# Nanobody variants against a Cytophagales PAS fold-containing protein

The target was a PAS fold-containing protein from Cytophagales.

Target sequence: MEVNAQQQLLKLLPLFHRSPVAMARVDAQGFIHQLNPKAVQLMMPMVAHLGLSGDNLLDTLTGFLPSVGRAVTNFKPEFGMIIEQEPYRIRLMIDSTLIERQFSLTVEKISSDSLLIFFEDLTDLLTKVNLLHQRS

Starting nanobody, numbered sequentially along the chain: QVQLVESGGGMVQPGGSLRLSCAASGFTASDEDMSWVRRAPGKGPEWVSYIFAHEGHKIYADSVKGRFTISRDNAKNTLYLQMNSLKPEDTALYYCARHANEGDRLRGYWGQGTQVTVSS

Folding the sequences together gives this model.
Amino acid sequence: MEVNAQQQLLKLLPLFHRSPVAMARVDAQGFIHQLNPKAVQLMMPMVAHLGLSGDNLLDTLTGFLPSVGRAVTNFKPEFGMIIEQEPYRIRLMIDSTLIERQFSLTVEKISSDSLLIFFEDLTDLLTKVNLLHQRS
Amino acid sequence: QVQLVESGGGMVQPGGSLRLSCAASGFTASDEDMSWVRRAPGKGPEWVSYIFAHEGHKIYADSVKGRFTISRDNAKNTLYLQMNSLKPEDTALYYCARHANEGDRLRGYWGQGTQVTVSS
Repeated sequence: MEVNAQQQLLKLLPLFHRSPVAMARVDAQGFIHQLNPKAVQLMMPMVAHLGLSGDNLLDTLTGFLPSVGRAVTNFKPEFGMIIEQEPYRIRLMIDSTLIERQFSLTVEKISSDSLLIFFEDLTDLLTKVNLLHQRS
Repeated sequence: QVQLVESGGGMVQPGGSLRLSCAASGFTASDEDMSWVRRAPGKGPEWVSYIFAHEGHKIYADSVKGRFTISRDNAKNTLYLQMNSLKPEDTALYYCARHANEGDRLRGYWGQGTQVTVSS
């Protein structure tokens, strides 16, 4: 990696760490290589709910959303968008209460052995939007 | 051989405090992300806190924010969970976990847990 590339990487670290969008890089089998803090924050309750090891993000997502596993398995090209900002609902047990969360999920294959996964918890935003529409 | 050994659990009254320890051996704790997870009787596991490798960015479950603090002593290679203002609902088996870099993968490994019981 060239010196200029190292300087650019150092500038990107705060953006990656403080991003409000969860970001992960996984291998072709879904094993985690990199996560940002938002990704850990959102993933850990899902891992705990499913009783999984937390090593594999695709397994975690597929446990709630089997269609994600099918989309990845059926995607044959070496590059491209597998899932693009599709909304999903999942249910988690929090403090003995089953709570519904709504996510936007993006999955992109960037090489034969790497996927990028982006996900956002839209629940609070959608609740706020619904309240505004009800009052107007 | 890599090991995680939790300790510091016990019985405590509501409002009390406990400090859990996780002694790590076979790896350098500051080089890996580490976490605490708990399992209450009859319930599934619940993550409690997470600390990132190196600079130590810390994340907490909403149920424990302001009451629990995760920390790491690099000289002792030990992870801690300081638990204050304990409530009966904090009663659980508490596990330490490491998220190891093995090749290009991040793999989770768990200890055997230490019991915390909060009751009058």

All structures and binding effects here are computed estimates that still need testing by experiment.

## 1. L106I

For L106I in CDR3, the model expected binding to fall. Leu106 had rested against target Ile32 and shared a backbone hydrogen bond with it. With isoleucine, the binder could not be placed reliably. Branching next to the backbone may have been awkward in this setting, but there were no new contacts to check that against. The starting design remained the incumbent.

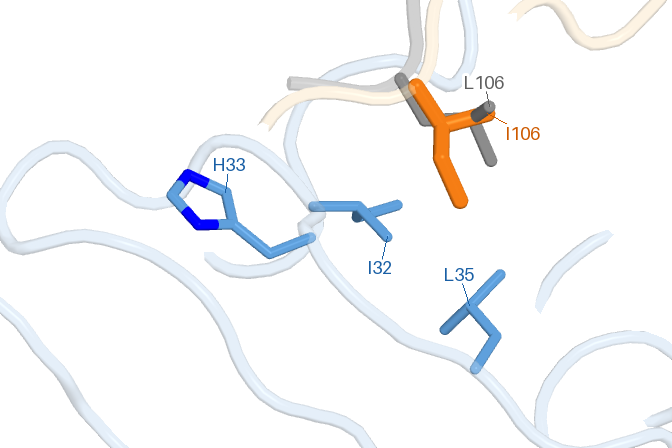
L106I beside target Ile32, His33 and Leu35, with the old side chain in gray, the new one in orange and target residues in blue. Dashes in these pictures mark polar contacts in a single prediction; some don't hold up in repeat predictions, and the text doesn't count them.

## 2. H54I

The model said H54I in CDR2 greatly strengthened the interface. His54 had made no consistent contact, whereas Ile54 packed against Leu13 and His17 on a target helix. An aliphatic side chain probably suited this partly hydrophobic patch better than a polar ring did.

Framework residues Pro45, Glu46 and Trp47 also gained contacts with target Gly51, Ala48 and Val40, respectively, while binder Asp104 lost its backbone hydrogen bond to target His33. This variant became the incumbent.

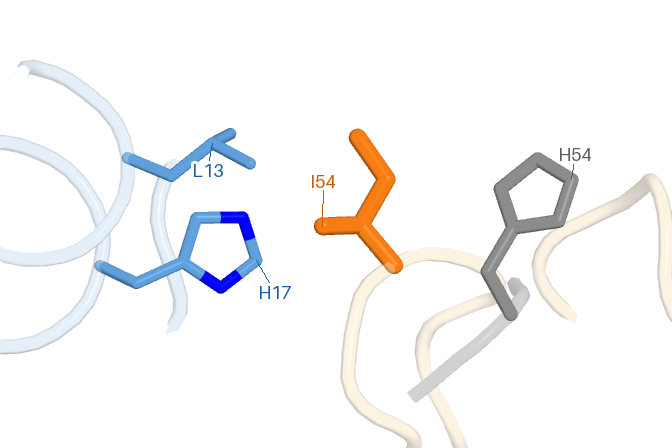
H54I near target Leu13 and His17, with the old binder superposed on the new pose.

## 3. H57N and I59H

Following H57N and I59H in CDR2, the binder was predicted to bind much less tightly. His57 had leaned on target Pro37, and Ile59 had covered target Pro37, Gln41 and Met44. No dependable pose emerged for the variant. A polar ring at 59 may have been a poor match for this largely nonpolar helix face, although the two changes were not separated. Neither was kept.

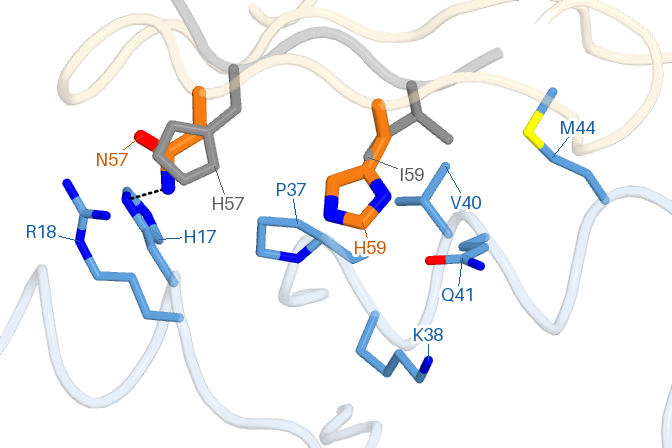
H57N and I59H with target Pro37, Val40, Gln41 and Met44.

## 4. I54Q

As the model saw it, I54Q in CDR2 was a loss for binding. Gln54 did not maintain isoleucine's packing against target Leu13 and His17, and the three framework contacts that had arrived with Ile54 disappeared. Hydrogen bonds formed from binder Glu55 to target His17 and from the Asp104 backbone to target His33, but apparently did not compensate. This again suggested that the patch favored a nonpolar partner, and Ile54 stayed.

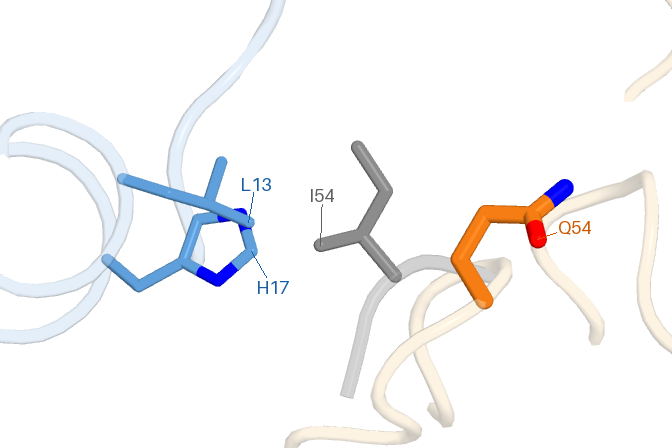
I54Q next to target Leu13 and His17.

## 5. R105P

For R105P in CDR3, the model expected binding to fall sharply. Arg105 had formed a salt bridge with target Asp27 and lain against target Phe31, while the variant had no trustworthy placement. Proline lacks both the charge and the reach of arginine and also restricts the backbone, any of which could have mattered. The incumbent was retained.

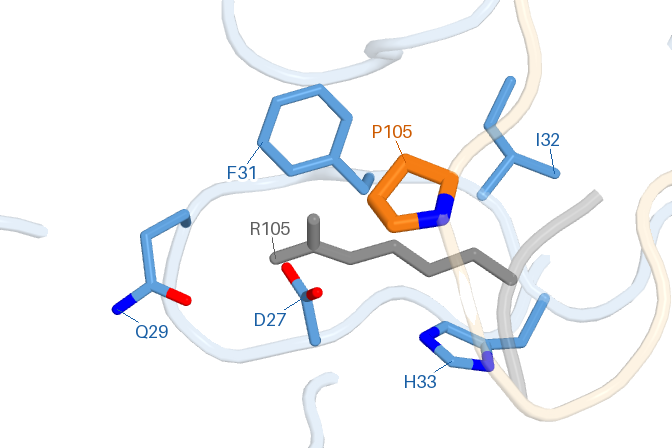
R105P with target Asp27, Gln29, Phe31 and His33.

## 6. L106I

The model said L106I, now made alongside Ile54, weakened the interface. Like leucine, Ile106 paired its backbone with target Ile32 and touched Ile32 and His33, so the local contacts did not explain the result. Elsewhere, the framework lost its contacts from Pro45, Glu46 and Trp47 to target Gly51, Ala48 and Val40, and binder Asp104 regained its backbone bond to target His33. The binder may have shifted as a whole. Leu106 was kept.

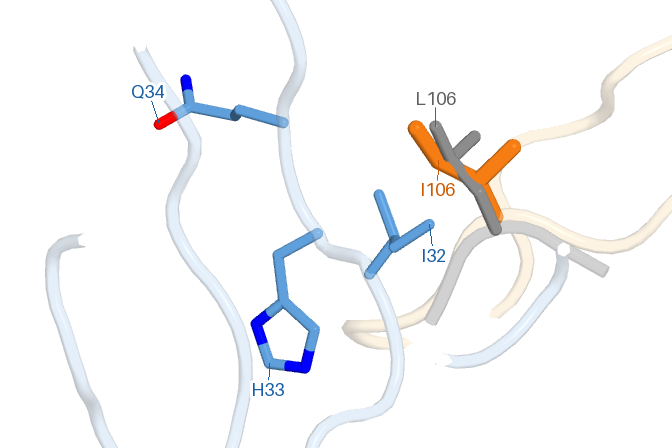
L106I beside target Ile32, His33 and Gln34.

## 7. F52L and I54F

Following F52L and I54F in CDR2, the binder was predicted to hold the target far less tightly. Phe52 had spanned target His17, Asn36, Pro37 and Val40, with Ile54 alongside on target Leu13 and His17. The model found no convincing arrangement for the variant. Leucine may have underfilled the first site, or phenylalanine crowded the second. Both changes were dropped.

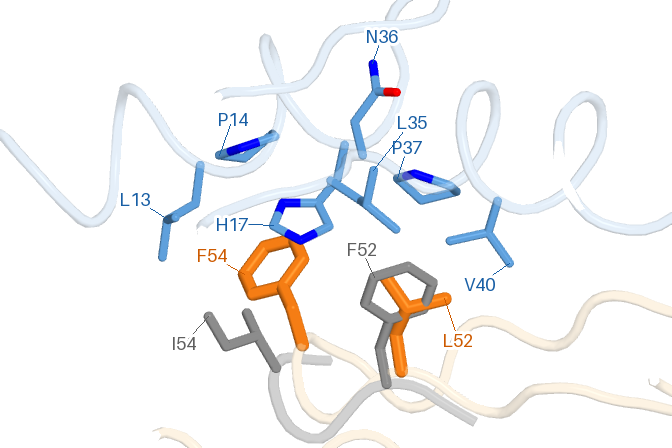
F52L and I54F among target Leu13, His17, Asn36, Pro37 and Val40.

## 8. F52N

In the model's view, F52N was a large loss for binding. The binder could no longer be positioned with confidence, and this time the change at 52 stood alone. Small, polar asparagine probably could not replace the broad surface that the ring had presented to target His17, Asn36, Pro37 and Val40. The incumbent kept Phe52.

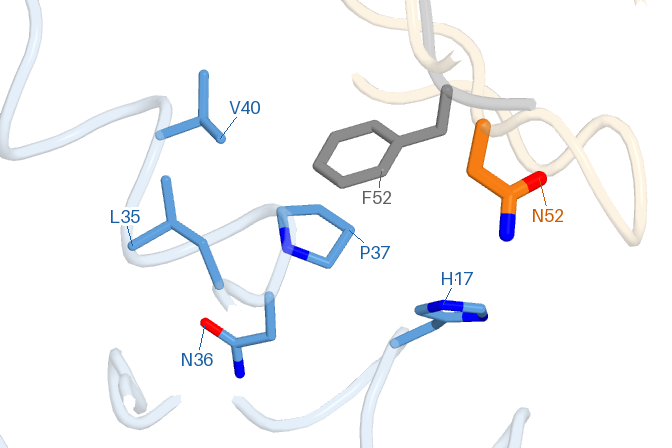
F52N with target His17, Asn36, Pro37 and Val40.

## 9. F52Y and I59M

For F52Y with I59M, both in CDR2, the model expected a steep fall in binding. Phe52 and Ile59 had both met target Pro37 and its neighbors, and their replacements left the pose uncertain. Tyrosine adds a hydroxyl that needs room and a polar partner, while methionine trades a compact branched shape for a flexible chain. Either could have upset a close fit, and neither was carried forward.

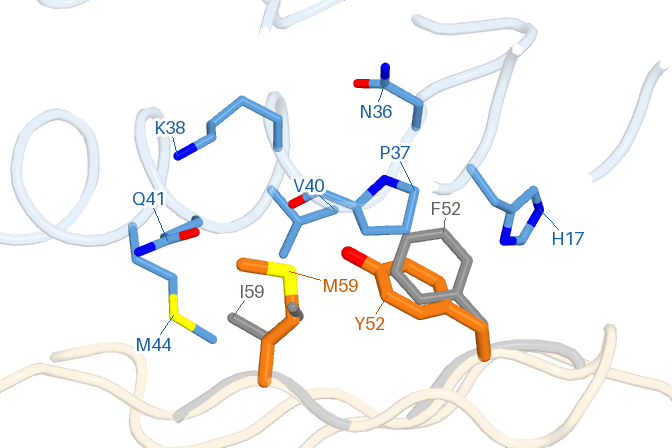
F52Y and I59M laid onto the earlier pose, near target His17, Pro37, Val40 and Met44.

## 10. L106R and G108E

The model said L106R and G108E in CDR3 severely weakened the interface. Leu106 had sat against target Ile32 and His33, and the Gly108 backbone had hydrogen-bonded to target Asp55. No reliable complex was obtained. Arginine would bring charge to a packing site, and glutamate might repel Asp55, but their shares of the loss were unknown. The incumbent stood.

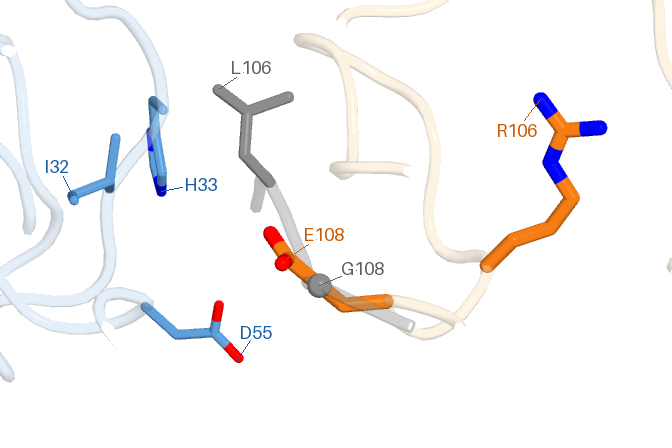
L106R and G108E laid onto the earlier pose, with target Ile32, His33 and Asp55.

## 11. D104T

Following D104T in CDR3, the binder was expected to bind less tightly. Asp104 had packed against target His33, and Thr104 preserved that contact while adding a backbone hydrogen bond to the same residue. The change removed a negative charge, but the contacts did not account for the decline. The variant was set aside.

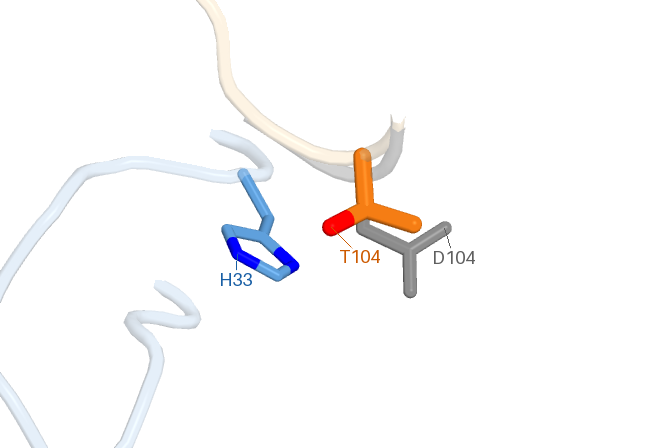
D104T beside target His33.

## 12. I59T

By the model's estimate, I59T in CDR2 was a loss for binding. Ile59 had reached target Pro37, Gln41 and Met44, whereas Thr59 met only Val40. Framework Trp47 picked up a contact with target Gln41. Threonine branches like isoleucine but is shorter and more polar, so it probably covered the helix less well. Ile59 was retained.

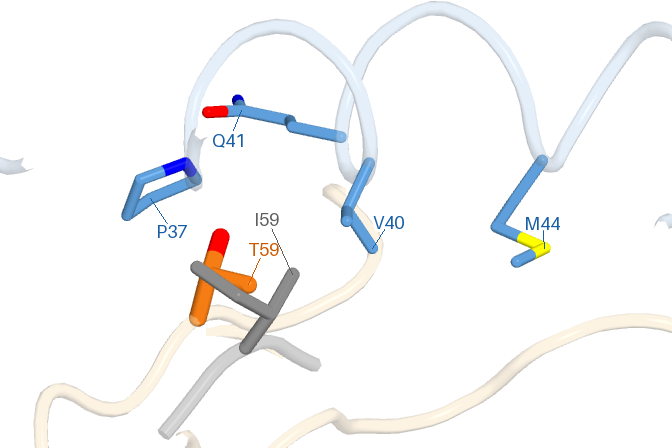
I59T with target Pro37, Val40, Gln41 and Met44.

## 13. A29F and G108Q

For A29F in CDR1 with G108Q in CDR3, the model expected binding to rise. Position 29 had no lasting target contact before or after. At 108, glycine's backbone bond to target Asp55 gave way to a hydrogen bond from glutamine to the backbone of target Ser53. Binder Trp47 also reached target Gly54, and binder Asp104 gained a salt bridge with target Arg25 and a backbone bond to His33.

A neutral amide plausibly suited the backbone of this target loop, though an indirect effect of Phe29 could not be excluded. Both changes entered the incumbent.

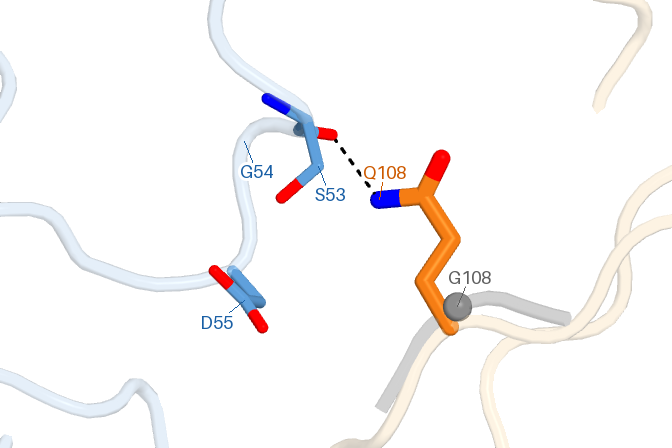
G108Q next to target Ser53, Gly54 and Asp55.

## 14. H57T and D104T

The model said H57T in CDR2 and D104T in CDR3 together strengthened the interface. Thr57 kept histidine's packing against target Pro37 and added a hydrogen bond to target His17. Thr104 retained the backbone bond to target His33, but gave up aspartate's other contacts with that residue and the salt bridge to target Arg25.

Since D104T alone had lowered predicted binding, the new bond at 57 was a tempting explanation. That comparison used a different incumbent, however, and H57T was never tried alone. The pair was carried forward.

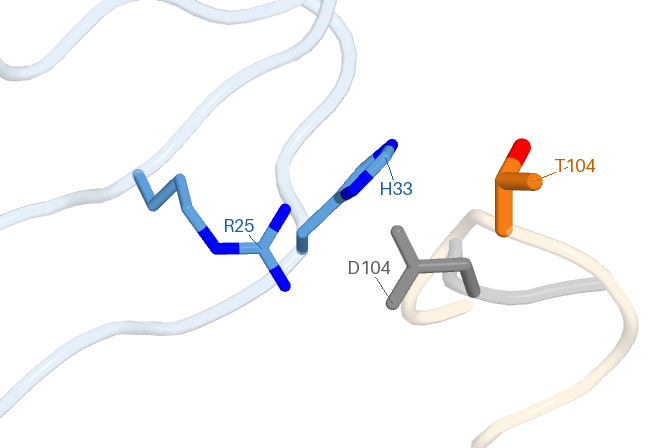
D104T with target Arg25 and His33.

## 15. L106I

Following L106I in the updated CDR3, the binder was predicted to bind about as tightly as the incumbent. Ile106 kept the backbone pairing with target Ile32 and the contact with His33, but no longer packed against Ile32. Framework Glu46 also lost touch with target Ala48. Compared with variants 1 and 6, this suggested that the cost of isoleucine depended on the surrounding sequence. The incumbent was unchanged.

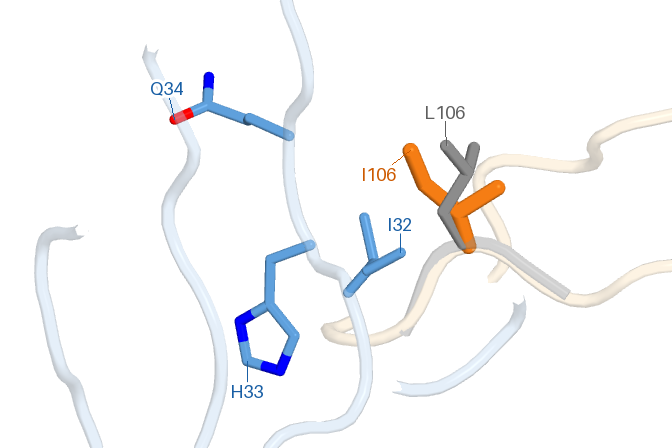
L106I near target Ile32, His33 and Gln34.

## 16. L106I and Q108L

As the model saw it, L106I with Q108L in CDR3 was a major loss for binding. Ile106 reproduced leucine's contacts, but Leu108 only grazed target Ser53 and Asp55 where glutamine had made a hydrogen bond. Binder Ile59 lost contact with target Met44, and binder Arg105 exchanged packing against target His33 for a hydrogen bond to Gln29.

L106I alone had been roughly neutral on this incumbent, which pointed to Q108L as the main cause. The likely reason was that leucine's side chain cannot hydrogen-bond to the loop. Neither change was kept.

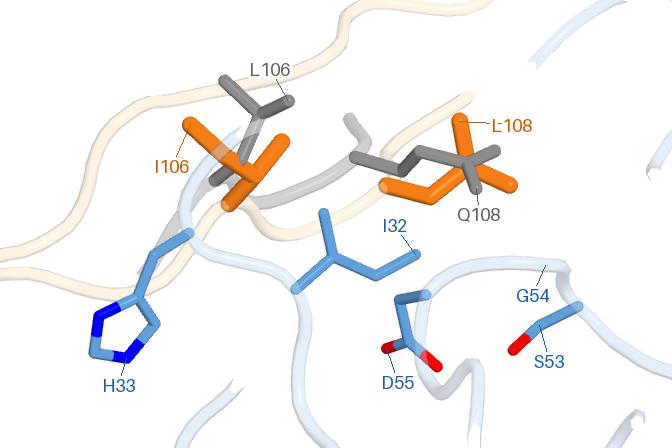
L106I and Q108L with target Ile32, His33, Ser53 and Asp55.

## The best design

Variant 14 was the best overall, with predicted binding far better than that of the starting design. It carried A29F, H54I, H57T, D104T and G108Q, and its interface was modelled with confidence.

Final sequence: QVQLVESGGGMVQPGGSLRLSCAASGFTFSDEDMSWVRRAPGKGPEWVSYIFAIEGTKIYADSVKGRFTISRDNAKNTLYLQMNSLKPEDTALYYCARHANEGTRLRQYWGQGTQVTVSS

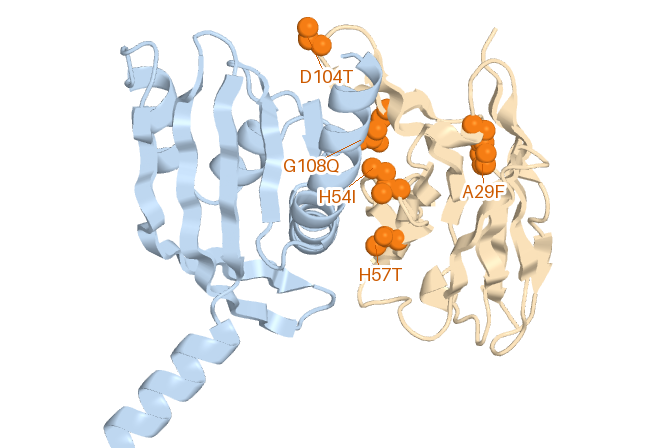
The final complex, with the target in pale blue, the binder in pale orange and side chains that differ from the start as orange spheres.

## What this target wants from a binder

Against the target's helices, the predictions favored closely fitting hydrophobic side chains in CDR2. These were phenylalanine at 52 across target His17, Asn36, Pro37 and Val40, isoleucine at 54 beside His17, and isoleucine at 59 along the face from Pro37 to Met44. Binder Trp47 and Tyr50 extended this surface. Polar contacts came from binder Thr57, hydrogen-bonded to target His17, and binder Glu55, salt-bridged to target Arg18.

In CDR3, they favored arginine at 105 facing target Asp27 and Phe31, leucine at 106 with its backbone paired to target Ile32, and a neutral polar glutamine at 108 reaching the backbone of target Ser53. The gains with binder Phe29, Thr57, Thr104 and Gln108 all came in pairs, so their individual value was less certain.

The predictions argued against histidine or glutamine at 54, small polar residues at 52 or 59, proline at 105 and leucine at 108. Charged residues at 106 and 108 fared badly together, as did even the conservative pair F52Y and I59M. Isoleucine at 106 was at best neutral for predicted binding.